Researcher: The target is a bacterial glutathione peroxidase, and the sequence may be one domain of it.
Target sequence: MTIYDIPVHTLAGEPASLADYRGRALLIVNVASKCGLTPQYAGLERLHETYAGRGFSVLGVPCNQFGGQEPGTADEIAQFCSTTYGVTFPLLEKTEVNGPGRHPLYSVLAAVPDSDGEAGDIQWNFEKFLVSPAGEVVRRFRPGTTPEDPELVKAVESELP
Starting binder: REFDARYVIDEFERLGEDEEAMMEWFEEEYPGIRLEYAFYDPENRVLELFDEDGNMYIFMMETEEAYYLGGYSFNRRR

Modelled complex:
């Protein structure tokens, strides 16, 4: 099962295609600006910069469902990411990741088990999904797993084309 | 480990919503937990505690819900 046929929109609201990432490994992360884990943006940006030239991208998905910690408009989110953390990786529009309004992308992602064999709803801000260059979801990392975590970094490297 | 959300939240309020005082109280009240830092979001009234092992203890003050992200369940889990 691949994610490439699932329609999405950019943070600015423009239609986009996940197929544009075909051939690159992808780390999809639901994000928020007002969370105790928000400093992970710095590690995500470093990860992106380190591997972008080797067929990799981080993809941020703003979500307000965890504690209301992403209340901003698209412009406010973009401003925060660029000015506070120098984010250069792409962001999608603010998206629901759990519940009856869940975006179809997260219906696919939530079915993927973590290393303990547990699938299900997104647990909090900064949950991470690694996608192969063929569009298959291959790993799920819980919110507390940092972008610098050796297992996460090793998994990213193993998916580089 | 399970937590009574109302009990924890009441104490945080009694401590004046002071993150450092809360960390000290929490470690004394729940021996075996060593906190690394705390984050309080006063706009949304969400308290997040982070231990040295990467576990998170989240308290939603408005709804009196508690979440543990790790190997333990909260009293008002899920």
């Amino acid at each position: 099962m691949t994610i490439y046929d699932i329609p999405v929109h950019t943070l600015a609201g423009e239609p986009a295609s996940l197929a544009d990432y075909r051939g690159r490994a992808l780390l999809i992360v639901n994000v928020a600006s007002k969370c105790g884990l928000t400093p992970q943006y710095a590690g995500l940006e470093r990860l992106h910069e380190t591997y972008a030239g080797r067929g990799f991208s981080v993809l941020g998905v703003p979500c307000n469902q965890f504690g209301g910690q992403e209340p901003g408009t698209a412009d406010e989110i973009a401003q925060f990411c660029s000015t506070t953390y120098g984010v250069t990786f792409p962001l999608l529009e603010k998206t629901e990741v759990n519940g009856p309004g869940r975006h179809p992308l997260y219906s696919v992602l939530a079915a993927v088990p973590d290393s303990d064999g547990e699938a299900g709803d997104i647990q909090w801000n900064f949950e991470k999904f690694l996608v192969s260059p063929a569009g298959e979801v291959v790993r799920r990392f819980r919110p507390g797993t940092t972008p610098e975590d050796p297992e996460l970094v090793k998994a990213v490297e193993s998916e580089l084309p | 480990r399970e937590f009574d959300a109302r009990y924890v939240i009441d104490e945080f309020e009694r401590l004046g919503e002071d993150e450092e005082a809360m960390m000290e109280w929490f470690e004394e009240e729940y021996p075996g937990i060593r906190l690394e830092y705390a984050f309080y979001d006063p706009e949304n009234r969400v308290l997040e505690l982070f231990d040295e092992d990467g576990n998170m203890y989240i308290f939603m003050m408005e709804t009196e819900e508690a979440y543990y992200l790790g190997g333990y369940s909260f009293n008002r889990r899920r």
Nothing here has been measured: the structures and the binding outcomes are all computed predictions. Trial 1 makes two mutations in the binder's strands, phenylalanine 50 to tyrosine and methionine 56 to leucine. Where does this variant land relative to the baseline?

Modeller: On par, by prediction, so the baseline stays as it is. Tyr50 still packs against the target's Gly36 and Leu37, as Phe50 did. Leu56 keeps Leu37 but loses Met56's contact with the target's Trp124. Elsewhere, binder Asp41 gains a hydrogen bond to Gln69 while Glu48 loses one to Trp124. These gains and losses may roughly cancel.

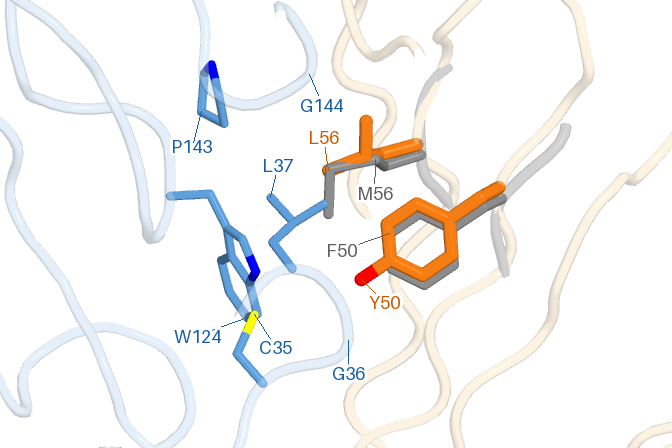
Phenylalanine 50 to tyrosine and methionine 56 to leucine near the target's Gly36, Leu37 and Trp124, with old side chains gray, new ones orange and target residues blue. Here and below, any dashes link polar atoms that lie close in one sampled model; the text follows the consensus of the predictions, so the two can differ.

Researcher: Trial 2 moves to the other end of the binder: glycine 70 to glutamate in a loop, and tyrosine 72 to threonine in the last helix. Should the pair go into the affinity-maturation round?

Modeller: Yes; it is predicted to improve binding, and both mutations join the baseline. Neither Gly70 nor Tyr72 had a steady target contact. Glu70 still has none, but Thr72 lightly touches the target's Ser115, Asp116, Arg142 and Thr145, and neighbouring Ser73 now hydrogen-bonds to Asp116. A smaller side chain at 72 may let the helix sit closer, though the trial doesn't separate the two mutations.

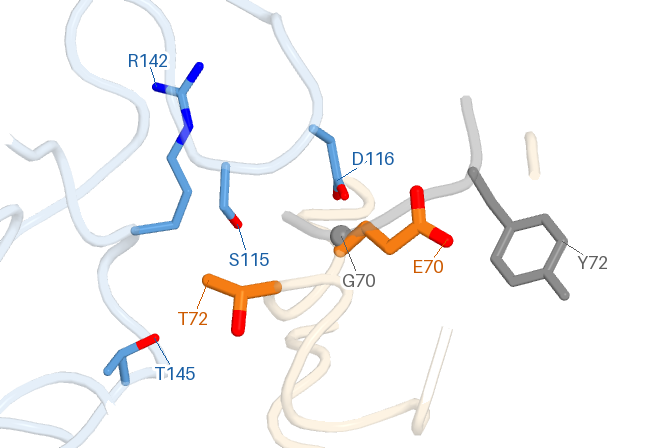
Tyrosine 72 to threonine and glycine 70 to glutamate near the target's Ser115, Asp116, Arg142 and Thr145, with the old binder laid onto the new pose.

Researcher: Trial 3 changes two neighbours on strand 2, valine 46 to threonine and glutamate 48 to aspartate. Does predicted binding get worse or better?

Modeller: Much worse, most likely, so the baseline stays. Val46 packed on the target's Gly67 and Trp124; Thr46 swaps that for a hydrogen bond to Gln69. Asp48 keeps the bonds to Gly36's backbone and to Gln69, but loses Glu48's bond and packing with Trp124. The likely cost is a weaker grip on Trp124, since aspartate is shorter and threonine more polar.

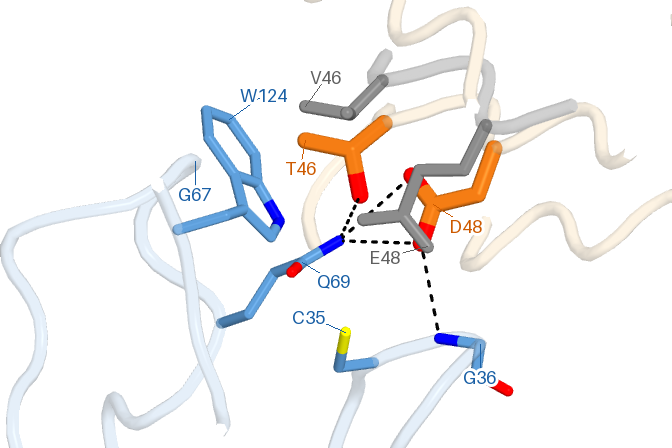
Glutamate 48 to aspartate and valine 46 to threonine near the target's Gly36, Gly67, Gln69 and Trp124.

Researcher: Trial 4 combines asparagine 44 to aspartate in a loop, glutamate 48 to lysine on strand 2 and phenylalanine 74 to leucine in the last helix. Is predicted binding preserved?

Modeller: No, it's strongly reduced, and the baseline stays. The model can't settle on a position for this variant, so there are no new contacts to read. At stake were Asn44's hydrogen bonds to the backbone of the target's Gly67 and Gly68, Glu48's bonds to Gly36, Gln69 and Trp124, and Phe74's packing on Asp149 and Glu151. Lysine reverses the charge at 48, a plausible contributor, but the three mutations can't be separated.

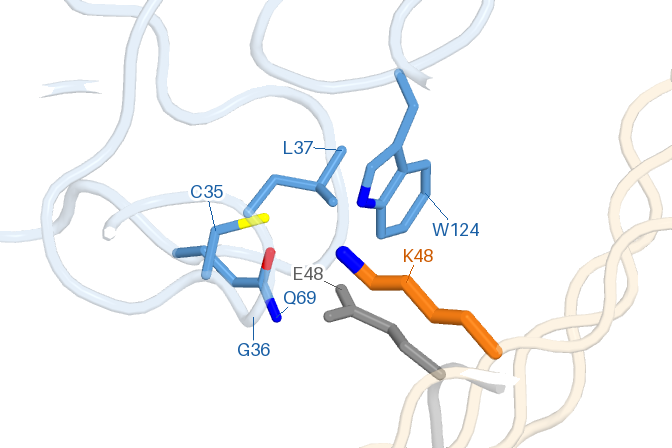
Glutamate 48 to lysine near the target's Gly36, Gln69 and Trp124.

Researcher: Trial 5 makes phenylalanine 39 to tyrosine on strand 1, leucine 69 to phenylalanine on strand 4 and serine 73 to threonine in the last helix. Is the predicted effect on affinity positive, negative or null?

Modeller: Positive, and all three mutations are carried forward. Tyr39 keeps Phe39's packing on the target's Lys34, Cys35 and Gly36, and its added hydroxyl likely explains a new hydrogen bond to Lys34's backbone. Phe69 still packs on Gln123 but not on Trp124. Thr73 preserves the bonds to Asp116, and binder Asn75 gains one to Asp149. The gain belongs to the set.

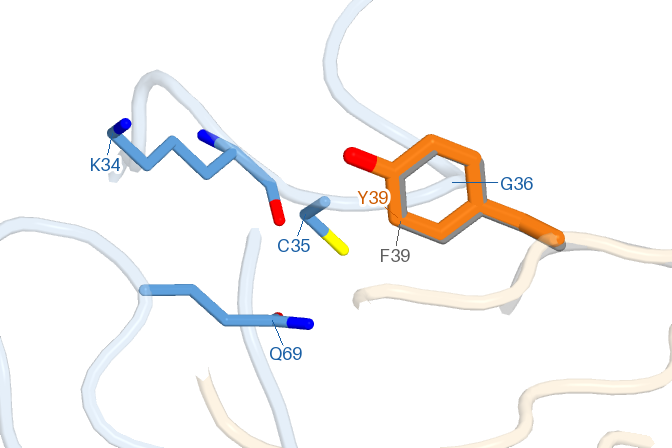
Phenylalanine 39 to tyrosine near the target's Lys34, Cys35 and Gly36.

Researcher: Trial 6 tests glutamate 43 to leucine in a loop with phenylalanine 74 to lysine in the last helix. Where does it land relative to the new baseline?

Modeller: Below it, by prediction; the baseline stays. Glu43 formed a salt bridge with the target's Lys34, which uncharged leucine cannot make. Phe74 packed among Ser115, Phe141, Thr145, Asp149 and Glu151, while Lys74 finds no lasting contact. Losing both anchors probably hurts, in unknown shares.

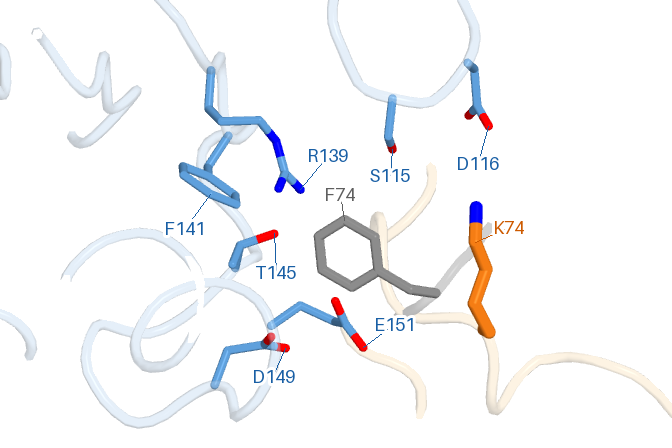
Phenylalanine 74 to lysine near the target's Phe141, Thr145, Asp149 and Glu151.

Researcher: Trial 7 brings asparagine 44 to glutamate, glutamate 48 to tyrosine and threonine 73 to isoleucine. Should these go into the affinity-maturation round?

Modeller: No; they are predicted to undermine binding badly, and the baseline stays. No dependable placement emerges. Tyr48 lacks the negative charge of Glu48, which bonds to the target's Gly36, Gln69 and Trp124, and Ile73 cannot replace Thr73's side-chain hydrogen bond to Asp116. Either loss could matter, as could the change at 44.

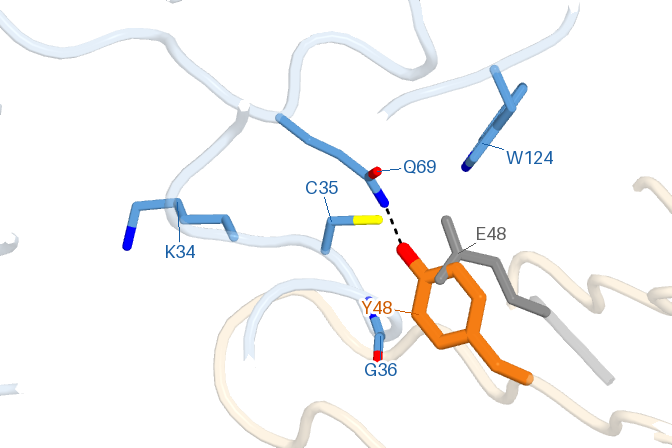
Glutamate 48 to tyrosine near the target's Gly36, Gln69 and Trp124.

Researcher: Trial 8 pairs asparagine 44 to glutamate with threonine 72 to tyrosine. Does predicted binding get worse or better?

Modeller: Worse, most likely, and the baseline stays. Glu44 only grazes the target's Lys34, Gly67 and Gly68, without Asn44's hydrogen bonds to the glycine backbone. Tyr72 loses Thr72's packing on Arg142. Binder Asp41 gains a salt bridge with Lys34, but Val46 drops Trp124 and Thr73 drops its backbone bond to Asp116. The new salt bridge apparently doesn't compensate.

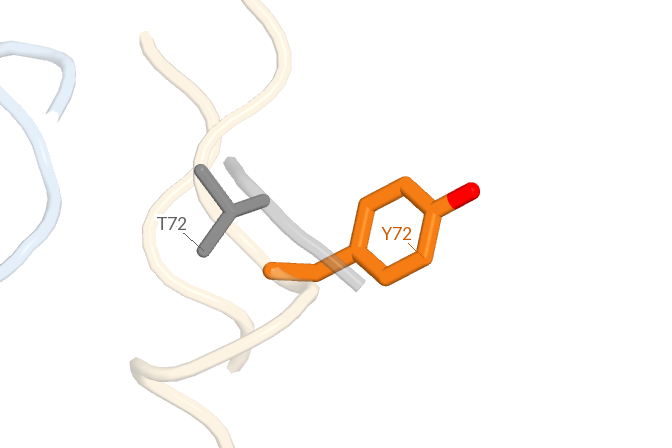
Threonine 72 to tyrosine, with the old binder laid onto the new pose; no target residue is close enough to be drawn.

Researcher: Trial 9 repeats those two mutations, asparagine 44 to glutamate and threonine 72 to tyrosine, and adds tyrosine 37 to glutamate on strand 1. Is predicted binding preserved?

Modeller: No, it's greatly reduced, and the baseline stays. Since the other two mutations alone give a smaller drop, the extra harm follows Glu37. Tyr37 packed on the target's Gly36 and hydrogen-bonded to its backbone; glutamate probably fails because it is charged and has no ring. The model no longer places the binder reliably.

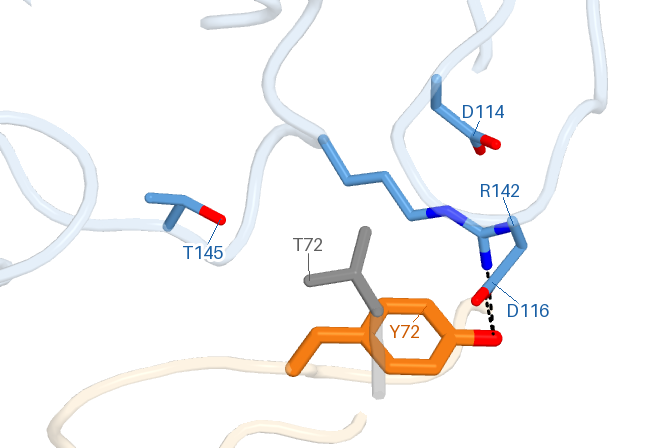
Threonine 72 to tyrosine near the target's Asp114, Asp116, Arg142 and Thr145.

Researcher: Trial 10 changes isoleucine 58 to phenylalanine and methionine 60 to tyrosine on strand 3, plus phenylalanine 69 to leucine on strand 4. Is the predicted effect on affinity positive, negative or null?

Modeller: Strongly negative; the baseline stays. Ile58 packed on the target's Trp124, Met60 lightly touched Gly67 and Trp124, and Phe69 packed on Gln123. Now the pose is unreliable. Leu69 was present in earlier baselines that did hold a pose, so it seems an unlikely sole cause. The bulkier rings at 58 and 60 may crowd the site.

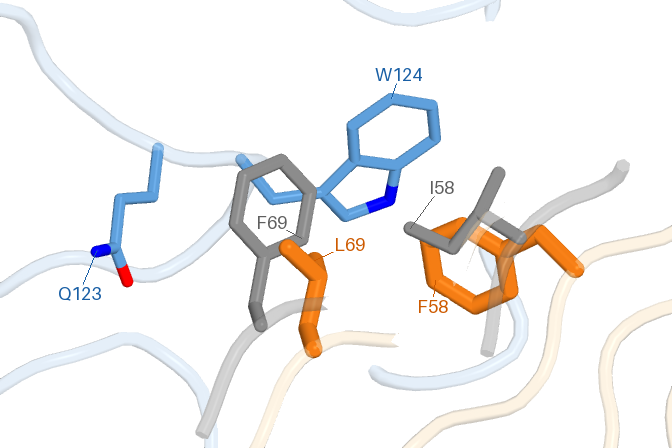
Phenylalanine 69 to leucine and isoleucine 58 to phenylalanine near the target's Gln123 and Trp124.

Researcher: Trial 11 places arginine at two strand 1 positions, tyrosine 37 to arginine and tyrosine 39 to arginine, with glutamate 48 to glutamine on strand 2. Where does it land?

Modeller: Far below the baseline, by prediction, and the baseline stays. Both tyrosines packed on the target's Gly36, and Tyr39 also covered Lys34 and Cys35. Arginine beside Lys34 likely brings charge repulsion, while Gln48 gives up Glu48's charge. The binding position is lost, so the shares can't be assigned.

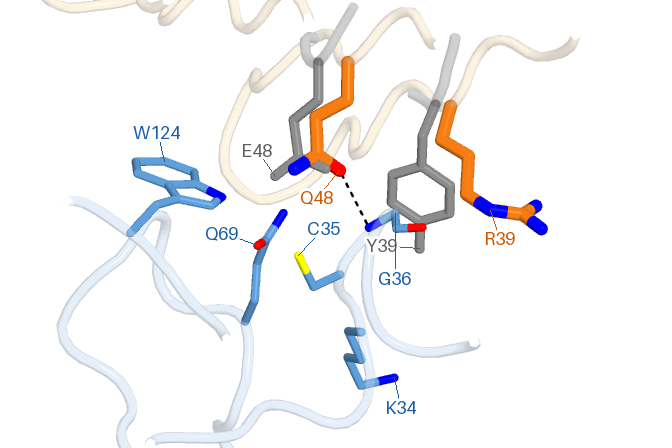
Glutamate 48 to glutamine and tyrosine 39 to arginine near the target's Lys34, Gly36, Gln69 and Trp124.

Researcher: Trial 12 combines tyrosine 37 to serine with methionine 56 to tyrosine on strand 3. Should it go into the affinity-maturation round?

Modeller: No; it is predicted to weaken binding severely, and the baseline stays. Tyr56 looks good locally: it packs on the target's Leu37 and Trp124 and hydrogen-bonds to Trp124, where Met56 packed on Pro143. But Ser37 loses Gly36 altogether, and Glu48 loses Trp124. Serine is probably too small to replace the tyrosine ring.

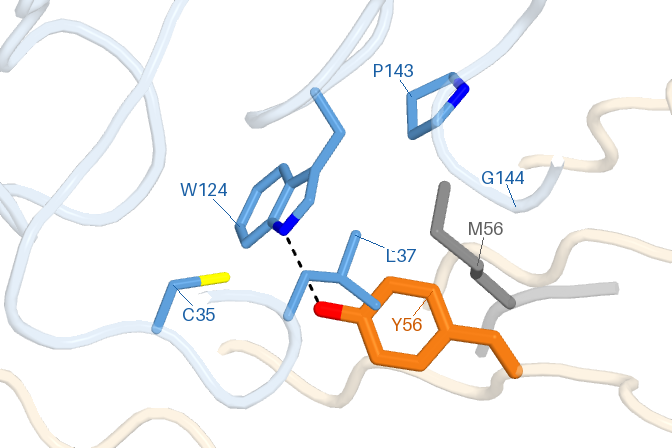
Methionine 56 to tyrosine near the target's Leu37, Trp124 and Pro143.

Researcher: Trial 13 makes tyrosine 39 to leucine and glutamate 48 to aspartate. Does predicted binding get worse or better?

Modeller: Far worse, most likely; the baseline stays. Leu39 has neither the aromatic ring nor the hydroxyl of Tyr39, which packed on the target's Lys34, Cys35 and Gly36 and bonded to Lys34's backbone. Asp48 is shorter than Glu48. Either could contribute, but without a trustworthy pose the contacts don't decide.

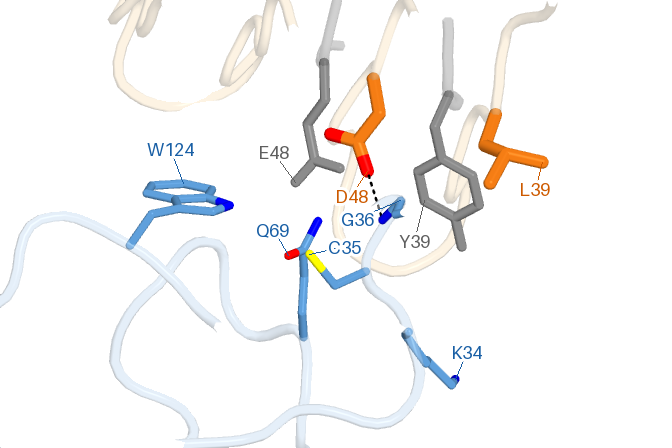
Glutamate 48 to aspartate and tyrosine 39 to leucine near the target's Lys34, Gly36, Gln69 and Trp124.

Researcher: Trial 14 tries tyrosine 39 to histidine with valine 46 to tyrosine. Is predicted binding preserved?

Modeller: No, it's sharply reduced, and the baseline stays. His39 replaces the tyrosine beside the target's Lys34, and Tyr46 puts a much larger side chain where Val46 packed on Gly67 and Trp124. Excess bulk at 46 is a reasonable suspect, though the uncertain pose leaves this unproven.

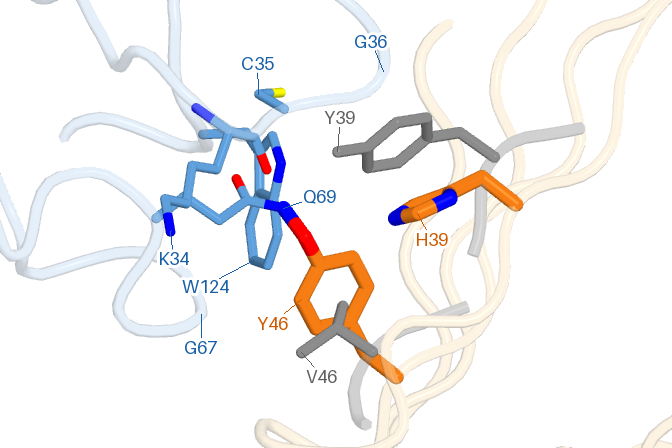
Valine 46 to tyrosine and tyrosine 39 to histidine near the target's Lys34, Gly36, Gly67 and Trp124.

Researcher: Trial 15 has tyrosine 37 to phenylalanine, glutamate 48 to isoleucine and methionine 56 to leucine. Is the predicted effect on affinity positive, negative or null?

Modeller: Strongly negative; the baseline stays. Phe37 lacks the hydroxyl that bonded to the backbone of the target's Gly36, and Ile48 cannot form Glu48's side-chain hydrogen bonds to Gly36, Gln69 and Trp124. Leu56 was tolerated in trial 1, in another context. Losing the polar group at 48 is the likelier problem, but no clear pose confirms it.

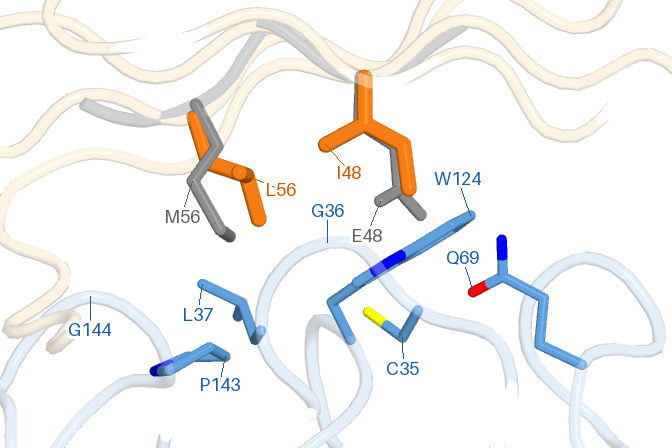
Glutamate 48 to isoleucine and methionine 56 to leucine near the target's Gly36, Gln69, Trp124 and Pro143, with the variant laid onto the earlier design's pose.

Researcher: Trial 16 changes glutamate 43 to histidine, valine 46 to phenylalanine and glutamate 48 to aspartate. Where does it land?

Modeller: Far below the baseline, by prediction, so the baseline stays. His43 gives up the negative charge that Glu43 paired with the target's Lys34. Phe46 is bulkier than the valine on Trp124, and Asp48 is shorter than glutamate. Any of these may matter; the model finds no stable arrangement to tell them apart.

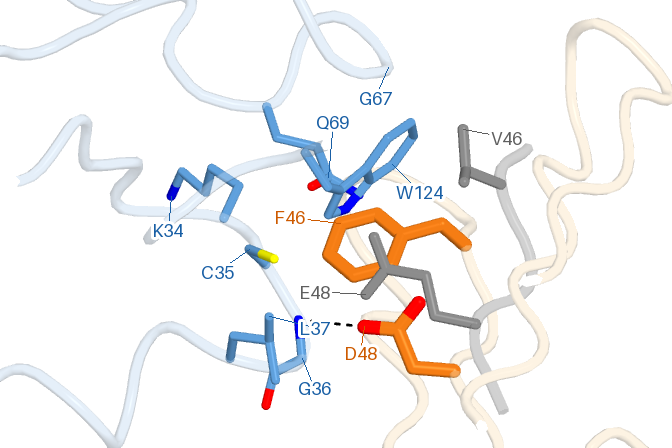
Glutamate 48 to aspartate and valine 46 to phenylalanine near the target's Gly36, Gly67, Gln69 and Trp124.

Researcher: Trial 17 pairs phenylalanine 69 to methionine with phenylalanine 74 to isoleucine. Should it go into the affinity-maturation round?

Modeller: No; binding is predicted to suffer heavily, and the baseline stays. Met69 keeps the target's Gln123 and even adds Trp124. Ile74, however, loses Phe74's whole set of neighbours: Ser115, Phe141, Thr145, Asp149 and Glu151. Isoleucine probably lacks the reach of the aromatic ring. Glu48 also lets go of Trp124.

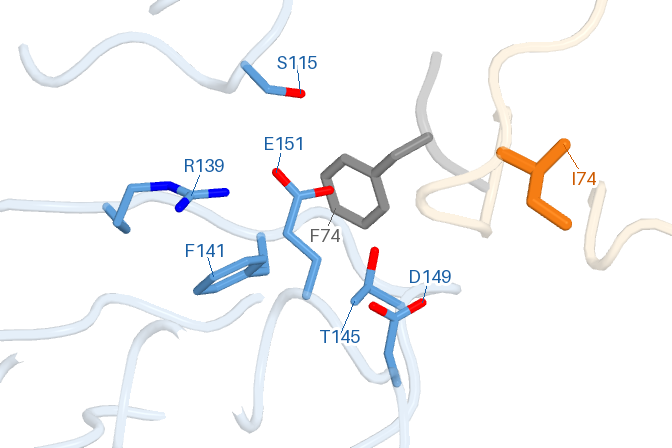
Phenylalanine 74 to isoleucine near the target's Phe141, Thr145, Asp149 and Glu151.

Researcher: Trial 18 makes tyrosine 37 to phenylalanine and glycine 71 to aspartate, in the loop before the last helix. Does predicted binding get worse or better?

Modeller: Better, most likely, and both mutations enter the baseline. Phe37 still packs on the target's Gly36 without Tyr37's hydrogen bond. Gly71 barely reached Asp116; Asp71 packs on Gly144 and Thr145 and hydrogen-bonds to Thr145. Thr73 shifts its bonding from Asp116 to Thr145. The new polar side chain at 71 plausibly outweighs the lost hydroxyl at 37.

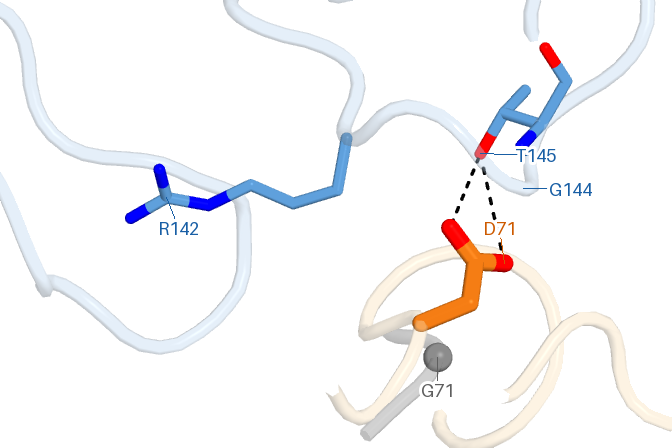
Glycine 71 to aspartate near the target's Arg142, Gly144 and Thr145.

Researcher: Trial 19 introduces glutamate 43 to tryptophan, phenylalanine 69 to tryptophan and arginine 77 to phenylalanine. Is predicted binding preserved?

Modeller: No, it's heavily reduced, and the baseline stays. Trp69 still packs on the target's Gln123. But Trp43 and Phe77 hold no steady contact, ending Glu43's salt bridge with Lys34 and Arg77's with Asp149. Replacing two paired charges with uncharged rings is the likely cost. Asp71 also loses its bond to Thr145.

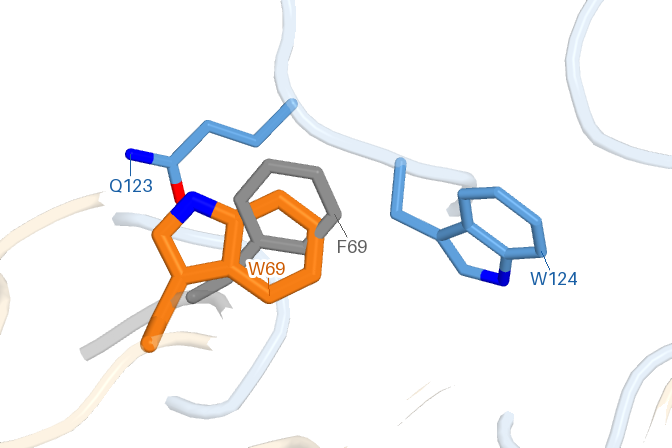
Phenylalanine 69 to tryptophan near the target's Gln123 and Trp124.

Researcher: Which design is best overall?

Modeller: The one from trial 18, predicted to be far better than the start. It carries the mutations of trials 2, 5 and 18.
Final binder: REFDARYVIDEFERLGEDEEAMMEWFEEEYPGIRLEFAYYDPENRVLELFDEDGNMYIFMMETEEAYYFEDTTFNRRR

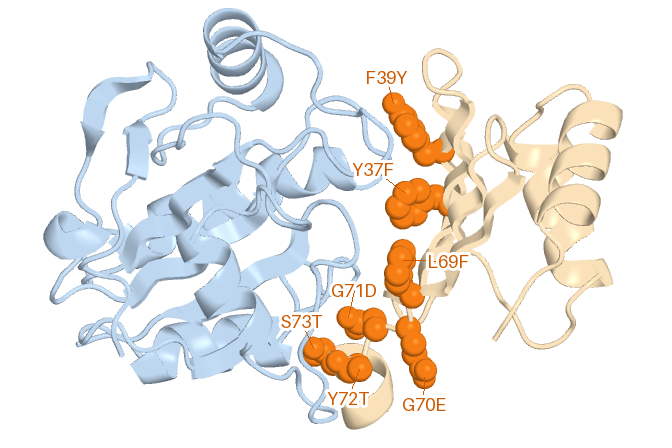
The whole final complex, target pale blue and binder pale orange, with the side chains that differ from the start as orange spheres.

Researcher: So what does this target want from a binder?

Modeller: The predictions favor two anchored regions. Around the target's Lys34 to Leu37, they favor an aromatic ring at binder positions 37 and 39, and a negative charge at 43 to pair with Lys34. Arginine at 37 and 39, and glutamate or serine at 37, all appear in losing variants. The hydroxyl at 37 looks dispensable in the final context.

Around Gly67 to Gln69 and Trp124, they favor asparagine at 44, compact, nonpolar valine at 46 and full-length glutamate at 48. Every replacement tried at these three positions lost, but always in company, so the individual costs remain open. Position 56 is more forgiving: leucine drew level once.

At the other end, they favor a small threonine at 72, a hydroxyl at 73, aspartate at 71 facing Thr145, and phenylalanine at 74, where leucine, lysine and isoleucine all sat in losing variants. Arg76 and Arg77 pair with the target's Asp116 and Asp149, so those positive charges look worth keeping. Phenylalanine at 69 belongs to the best design, though its own share is unknown.

What to avoid is trading a paired charge for a greasy side chain, or crowding Trp124 with bulk. Nor does one attractive new contact guarantee a gain: Tyr56 made several, yet its variant was predicted to bind far worse.